The binding site on this bacterial DUF4259 domain-containing protein poses a mixed chemical problem. Acidic side chains lie beside aromatic and aliphatic ones, and much of the surface is loop, where backbone groups can be left exposed. A binder has to cover the nonpolar parts while compensating the polar groups it takes away from water.

Target sequence: MGAWGGAAWDNDDAADWFGDLFAATKLAQRVEKALKTKDVEEYAGKIRAAAYMLVALGRVYIWPVEDLDRHLRLAIEKLDAISRLEDYEGDENIAAEIAELRSRLKTLGAEPGAADDDAP

Starting minibinder, 91 residues: GGYEIKQMLKLIKIKNAEFESKIKAAKAAGDKKAVKELAAGFKELVGEELLPEAEIALKFPKVSDEEKEKFKKELEELKKRYEEIMKLAAQ

Computed backbone of the complex, before any changes:
């Protein structure tokens, strides 16, 4: 269930539709490929766009669960690297994206967000 | 059909394996505090949230009775595995 009740994805028909979408498009694999782009400085725009797919769709009843933890962690790692670039320093929007992804990891019982908050 | 229950069963299986691995490592290290904390987190996530949610989700998928029975059997196996891991943590 979503944070405020019946979200658009909190029903069987929506879940089935998303499952079919991910299978037909190989969306999770495409996002992972983009996230793995090595030159963060040159391709920051592409990498951030790929990470936004996890901000929007990185939920248990949407994203394939076998990939979800790994993809959330990769997206956070890459967005954090982007946030250190001069053009993105202090950007409140990317900080909010990172925070949302960390919240999703906490829901999965993964690495605590407190460790990320305490990192220098 | 049945994407929700399929995803939930996969998640439970993944979390059973993850917590078992971490509990075994903590036990091997003699870290009794870590074992206690891992067992508590495992119970909270899998025992009290995921397993009950899977039972609810199993009632509502638009799948055949045969498919529902297959998912029920898989859920029963995952519950058994959960209990085995909790016993491991208590040793």
């Amino acid at each position: 269930m979503g944070a405020w009740g019946g979200a658009a994805w909190d029903n069987d028909d929506a879940a089935d539709w998303f499952g079919d979408l991910f299978a037909a498009t190989k969306l999770a694999q495409r996002v992972e490929k983009a996230l793995k782009t090595k030159d963060v400085e040159e391709y920051a725009g592409k990498i951030r766009a790929a990470a936004y797919m996890l901000v929007a769709l990185g939920r248990v009843y949407i994203w394939p669960v076998e990939d979800l933890d790994r993809h959330l962690r990769l997206a956070i790692e890459k967005l954090d690297a982007i946030s250190r670039l001069e053009d993105y320093e202090g950007d409140e929007n990317i900080a909010a994206e990172i925070a949302e992804l960390r919240s999703r990891l906490k829901t999965l019982g993964a690495e605590p967000g407190a460790a990320d908050d305490d990192a220098p | 059909g049945g994407y929700e229950i399929k995803q939930m069963l996969k998640l439970i299986k993944i979390k059973n394996a993850e917590f078992e691995s971490k509990i075994k490592a903590a036990k091997a290290a003699g870290d009794k505090k870590a074992v206690k904390e891992l067992a508590a987190g495992f119970k909270e996530l899998v025992g009290e949230e995921l397993l009950p949610e899977a039972e609810i989700a199993l009632k509502f998928p638009k799948v055949s009775d045969e498919e529902k029975e297959k998912f029920k059997k898989e859920l029963e196996e995952l519950k058994k595995r959960y209990e085995e891991i909790m016993k491991l943590a208590a040793q």

All structures here are computed, and every stated effect on binding comes from calculation rather than experiment.

The starting design engages the target mainly through its first helix. Each round makes a substitution in the reference, meaning the best design so far, which at first is the starting sequence.

## Round 1: Q7I

Q7I, in the binder's first helix, is predicted to be damaging. In the reference, the glutamine hydrogen-bonds to the backbone of target V60, W63 and V65 and rests against P64 and V65. Isoleucine has no polar side-chain atoms to make such bonds. That is a likely cause, although the variant cannot be placed reliably on the target.

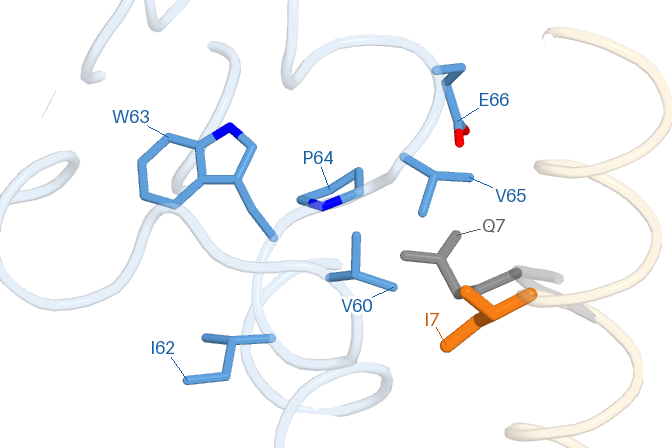
Q7I, with the old side chain in gray, the new one in orange and target residues, including V60, W63, P64 and V65, in blue. In every panel, a dashed line is a polar contact in that particular model; the text counts only contacts that most of the models share.

## Round 2: Y3D

Y3D gives a far poorer predicted binder. Near the start of the first helix, the tyrosine lies against target A15, D16 and G19, bonds to the backbone of I62, and uses its own backbone to bond to D16. The variant has no trustworthy pose, but aspartate removes the ring and would bring negative charge toward target D16, both plausible penalties.

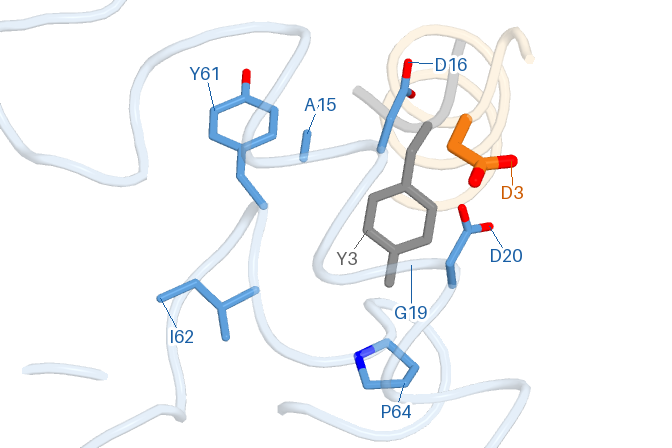
Y3D beside target A15, D16, G19, D20 and I62.

## Round 3: Q7L

Q7L is expected to reduce affinity sharply. Leucine is close to glutamine in size and suits a helix better than isoleucine does, yet it cannot replace the amide's bonds to the target backbone. Its placement is uncertain, but the result suggests that filling the space is insufficient.

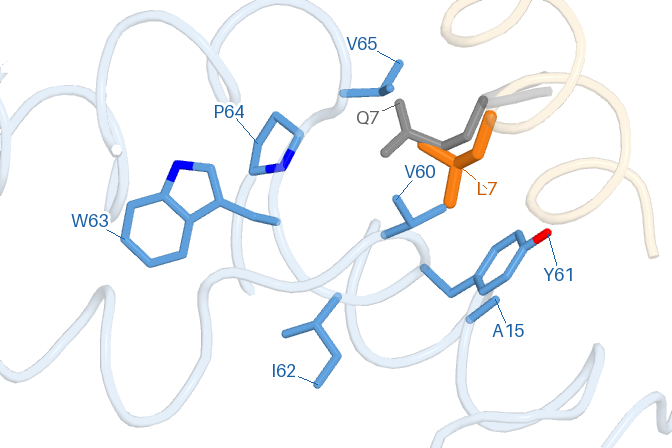
Q7L with the target stretch from V60 to V65.

## Round 4: Y3V

The substitution Y3V is predicted to be damaging. Valine offers less surface than tyrosine and has no hydroxyl for the backbone of target I62. No dependable pose emerges, so this explanation rests on the tyrosine's contacts alone.

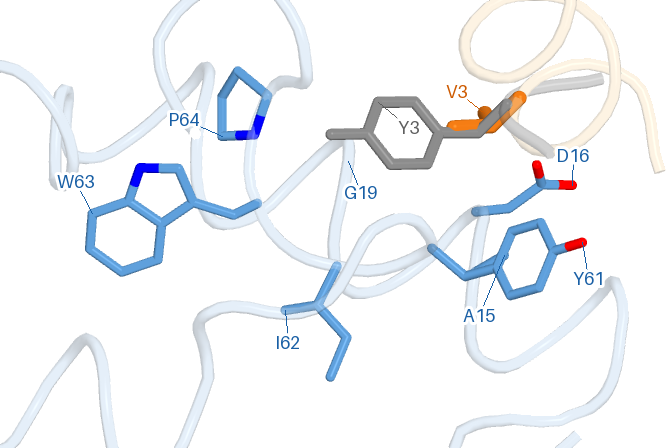
Y3V laid onto the reference pose, near target A15, D16, G19 and I62.

## Round 5: K15A

With K15A, the design is a much poorer predicted binder. This lysine, farther along the first helix, leans on target L108 and hydrogen-bonds to its backbone. The variant's binding geometry is unresolved, but shortening the side chain to a methyl group probably releases a tether at this end of the interface.

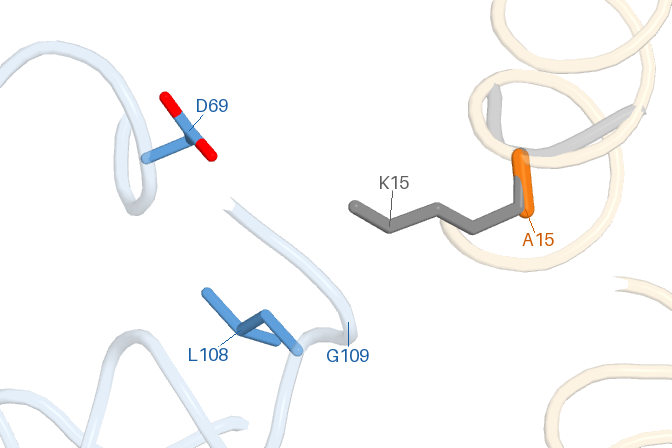
K15A laid onto the reference pose, with target D69, L108 and G109.

## Round 6: E4A

E4A is expected to enhance affinity greatly. The glutamate, in the first helix, touches target Y61 but holds its negative charge close to target D12. Alanine fits against both W4 and Y61 of the target. Elsewhere, binder Y3 gains contact with target I62, and binder F60 with target G2.

Relief of charge repulsion, together with a small nonpolar group that suits the aromatic rings, probably lets the binder settle more snugly. A smaller side chain can thus lead to broader contact. E4A is carried forward in the new reference.

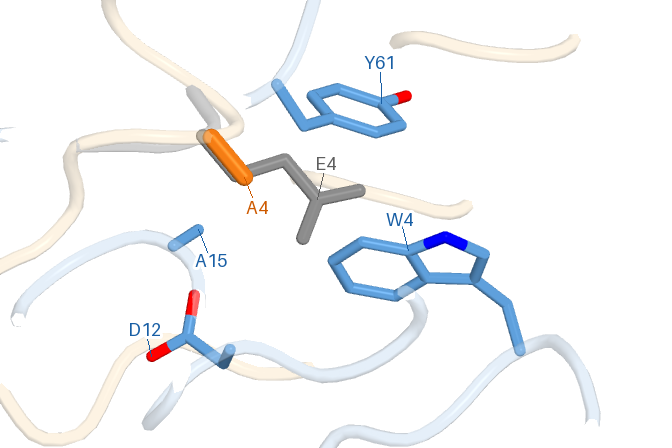
E4A among target W4, D12, A15 and Y61.

## Round 7: Y3V

Made in the E4A reference, Y3V again yields a poorer predicted binder. Valine keeps the backbone bond to target D16 and touches A15 and D16, but gives up G19, Y61 and I62. Binder Q7 also loses its bonds to target V60 and W63, suggesting that the tyrosine helps position its neighbour.

Farther along, binder K10 gains packing with target E66 and binder K15 forms a salt bridge with target D69, while binder E18 comes unfavorably near that same aspartate.

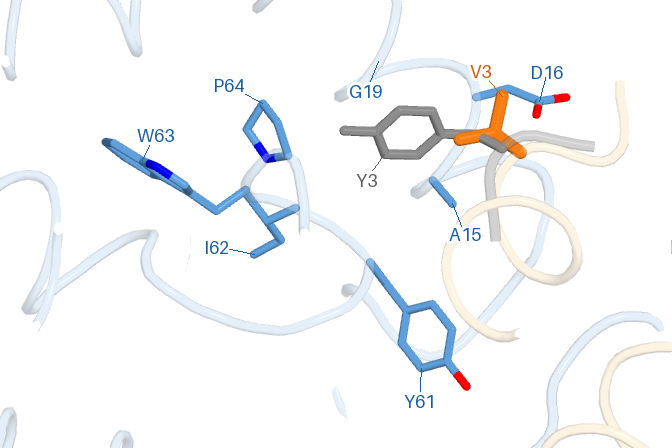
Y3V with target A15, D16, G19, Y61 and I62.

## Round 8: Q7F

Q7F is predicted to be severely damaging. The ring contacts target V60, Y61 and V65, but the glutamine's hydrogen bonds disappear. Binder Y3 also lets go of target I62, and binder L11 of target V60. New contacts from binder K15, E53 and I56 to target D69, Y61 and W4, respectively, apparently cannot make up for disturbing the center of the interface.

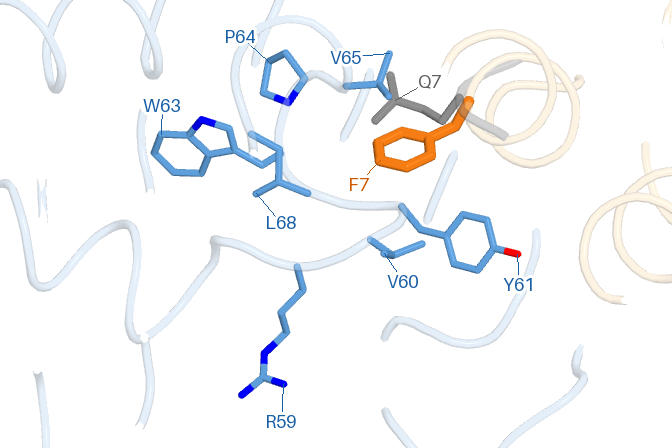
Q7F alongside target V60, Y61, W63 and V65.

## Round 9: E37Y

E37Y is predicted to be tolerated, with essentially no change. Neither residue at this second-helix position makes persistent contact with the target, which probably explains the indifference. Binder F60 loses contact with target G2 at no evident cost. The substitution is not kept.

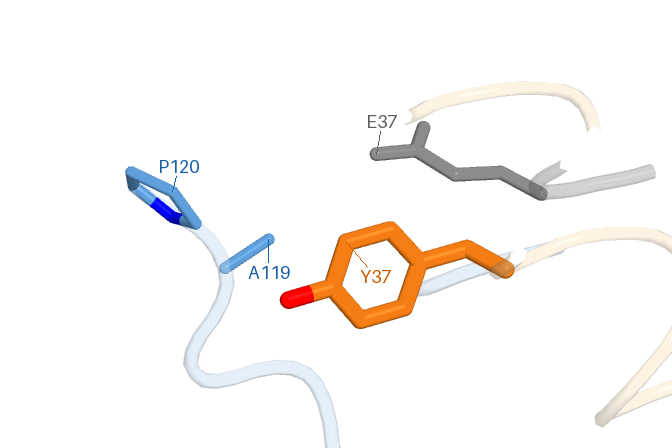
E37Y with target A119 and P120.

## Round 10: L45Y

Predicted affinity stays about level with L45Y. The leucine, in the second helix, touches target L108. Tyrosine retains that contact, extends to G109 and hydrogen-bonds to the backbone of T107 and L108. These bonds may merely replace ones made with water, so a richer set of contacts need not be a gain. The reference keeps L45.

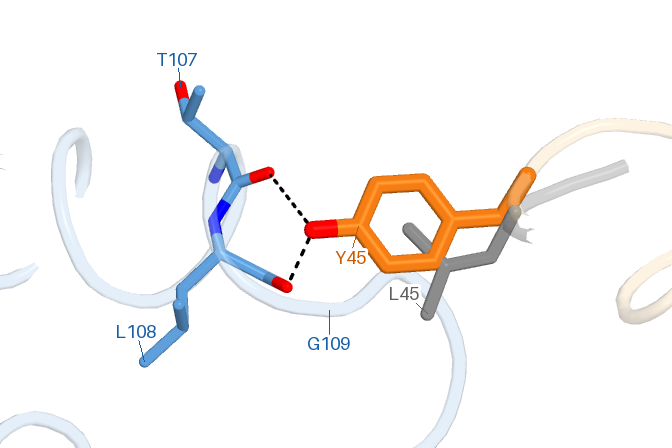
L45Y next to target T107, L108 and G109.

## Round 11: Y3F

Y3F is expected to reduce affinity. Phenylalanine still covers target A15, D16 and G19 and keeps the backbone bond to D16, but loses the bond to I62 and the packing with Y61 and I62. Because the two residues differ only by a hydroxyl, this is a clean comparison: that group appears to fasten the ring to the target loop.

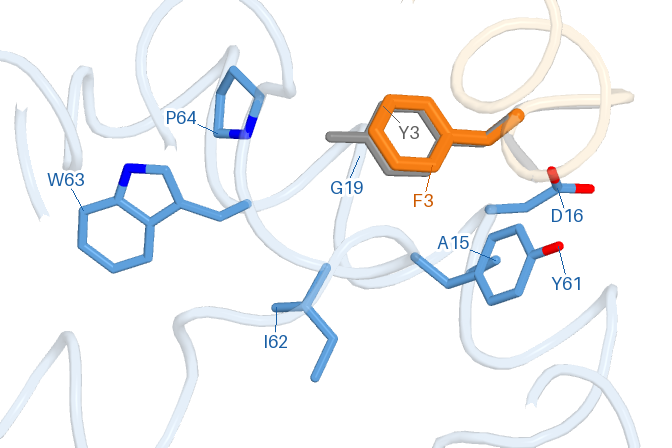
Y3F near target A15, D16, G19, Y61 and I62.

## Round 12: G2S

G2S is neither a better nor a poorer predicted binder. In the loop before the binder's first helix, glycine and serine both hydrogen-bond to target D16 through their backbone. Such a bond needs no particular side chain, which fits the neutral result. The glycine stays.

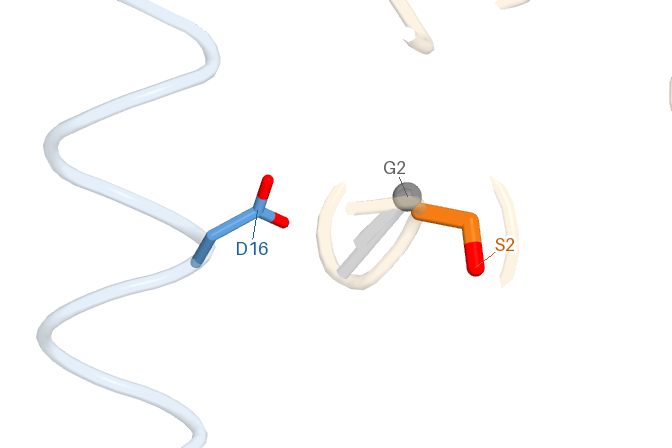
G2S and target D16.

## Round 13: L50F

L50F is predicted to be advantageous. The leucine, in the second helix, has no lasting target contact, and phenylalanine only grazes target T107 and L108. Nearby, binder L45 gains contact with target G109. The larger ring may adjust local packing so that L45 sits more favorably, though these light contacts do not establish the cause. The reference becomes E4A/L50F.

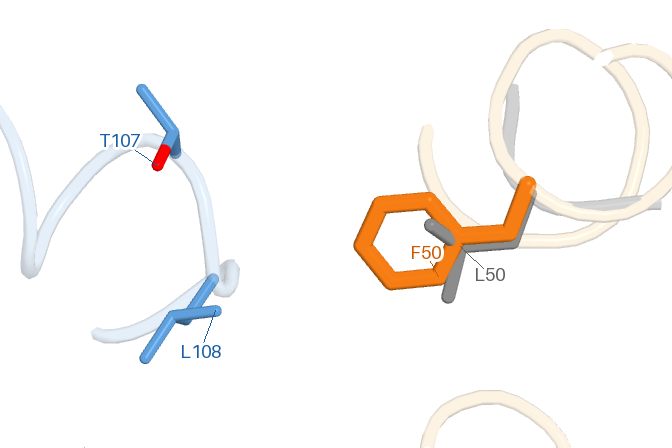
L50F with target T107 and L108.

## Round 14: K15I

A large reduction in affinity is expected from K15I. The lysine's bond to the backbone of target L108 is lost, and the binder adopts a different pose, with isoleucine against target M53. Since small and bulky nonpolar replacements both fare badly, the likely requirement is lysine's long reach and hydrogen-bonding tip.

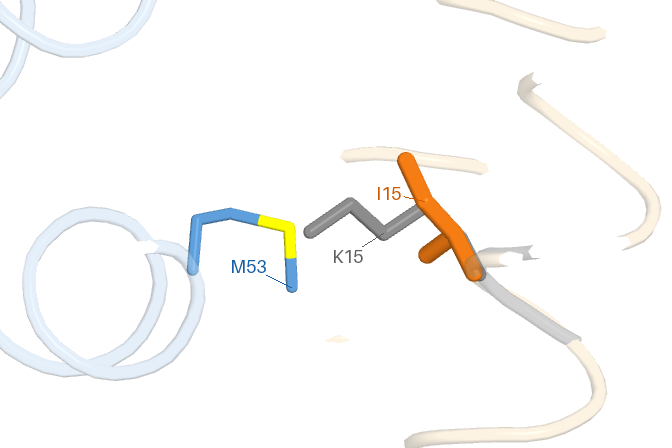
K15I and target M53, with the reference binder laid onto the new pose.

## Round 15: E18R

The charge reversal E18R is predicted to be tolerated, without benefit. The first-helix glutamate has no stable target partner, whereas arginine lies against target D117 and forms salt bridges with D117 and D118. Those residues are near the target's chain end, where mobility and exposure to water may make ion pairs worth little. E18 is retained.

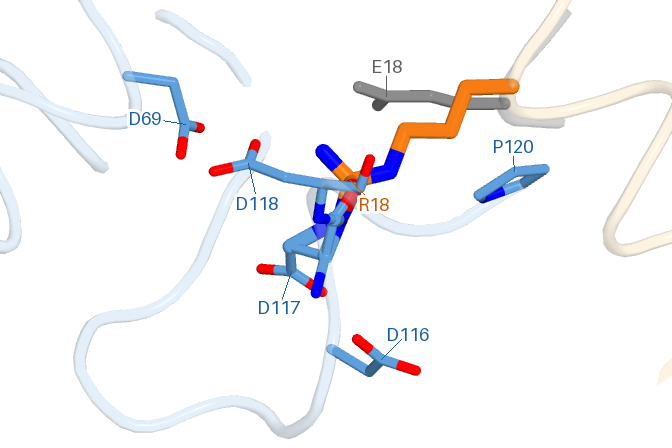
E18R with target D69, D116, D117 and D118.

## Round 16: A4S

A4S produces a poorer predicted binder. Serine preserves alanine's contacts with target W4 and Y61 and adds a hydrogen bond to D12. Stripping water from a hydroxyl beside those rings may cost more than the bond returns. Taken with the glutamate result, this points to a preference for a small nonpolar residue.

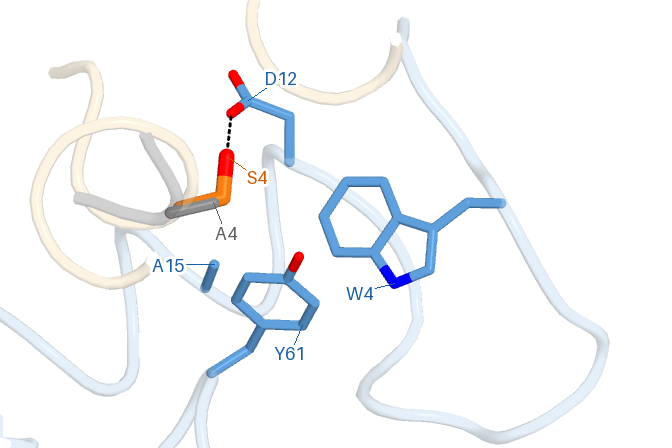
A4S amid target W4, D12, A15 and Y61.

## Round 17: Q7N

Q7N is predicted to be damaging. Asparagine carries the same amide on a side chain one carbon shorter. It still bonds to the backbone of target V60 and W63 and touches V65, but loses the bond to V65 and the contact with P64. Reach therefore seems to matter as well as the functional group.

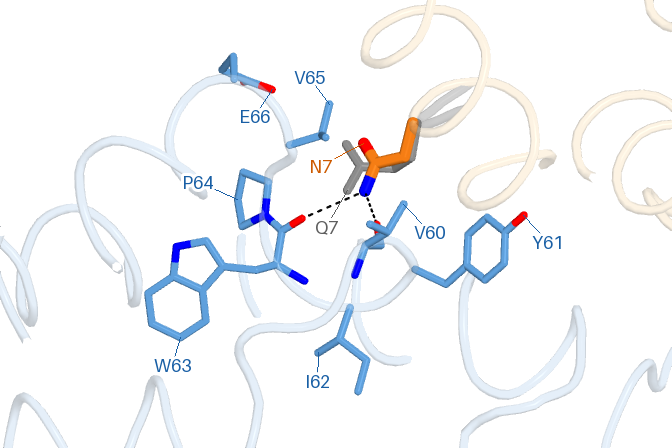
Q7N beside target V60, W63, P64 and V65.

## Round 18: Q7F

In the E4A/L50F reference, Q7F is once more expected to reduce affinity steeply. The ring trades the amide's hydrogen bonds for packing with target V60, Y61 and V65. Binder Y3 again parts from target I62, and binder L11 from target V60, while binder E53 and I56 pick up target W4. The recurring losses support the idea that the ring both leaves backbone groups unpaired and displaces its neighbours.

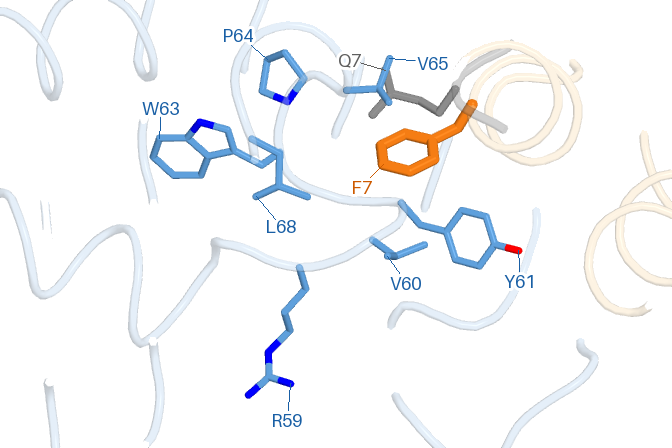
Q7F with target V60, Y61, W63, P64 and V65.

## Round 19: E53Q

E53Q gives a better predicted binder. At this second-helix position, glutamate and glutamine alike only brush target Y61, so the contacts do not explain the gain. One possibility is that removing a negative charge eases longer-range repulsion from the acidic target. E53Q joins the reference.

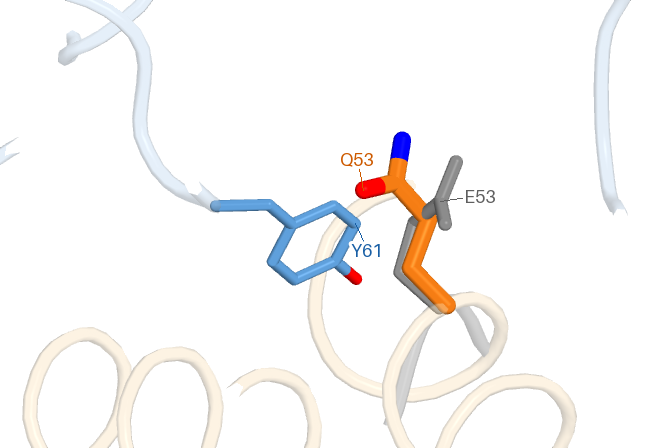
E53Q and target Y61.

## What the target wants

The best design of the series is E4A/L50F/E53Q, a far better predicted binder than the start, with a confidently modelled interface.

Final sequence: GGYAIKQMLKLIKIKNAEFESKIKAAKAAGDKKAVKELAAGFKELVGEEFLPQAEIALKFPKVSDEEKEKFKKELEELKKRYEEIMKLAAQ

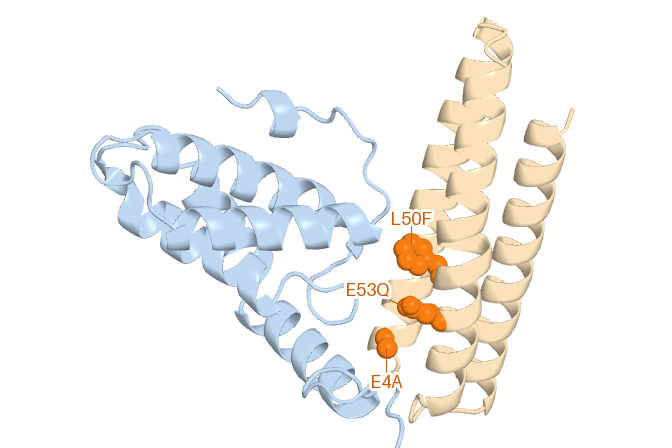
The whole final complex, with the target in pale blue, the binder in pale orange and the E4A/L50F/E53Q side chains as orange spheres.

The predictions favor a first helix whose side chains hydrogen-bond to the target's backbone. Binder position 3 prefers tyrosine, with both its ring and the hydroxyl that reaches target I62. Position 7 prefers glutamine, long enough to engage target V60, W63 and V65, and position 15 prefers lysine directed at target L108. Every replacement tried at these positions lowers predicted affinity.

At binder position 4, the predictions favor a small nonpolar side chain against target W4 and Y61, and alanine there brings the largest gain. They also favor phenylalanine at binder position 50 and neutral glutamine at 53, for less certain reasons. Binder M8, L11, L45 and F60 supply nonpolar packing, while binder K10 and K62 form salt bridges with target E66 and D13, respectively, although of these only L45 is varied here.

The predictions argue against acidic residues facing target D12 or D16, a hydroxyl at binder position 4, and nonpolar replacements for the side chains that bond to the target's backbone. Extra hydrogen bonds or salt bridges at the edge of the site, as at binder positions 45 and 18, bring no clear predicted benefit.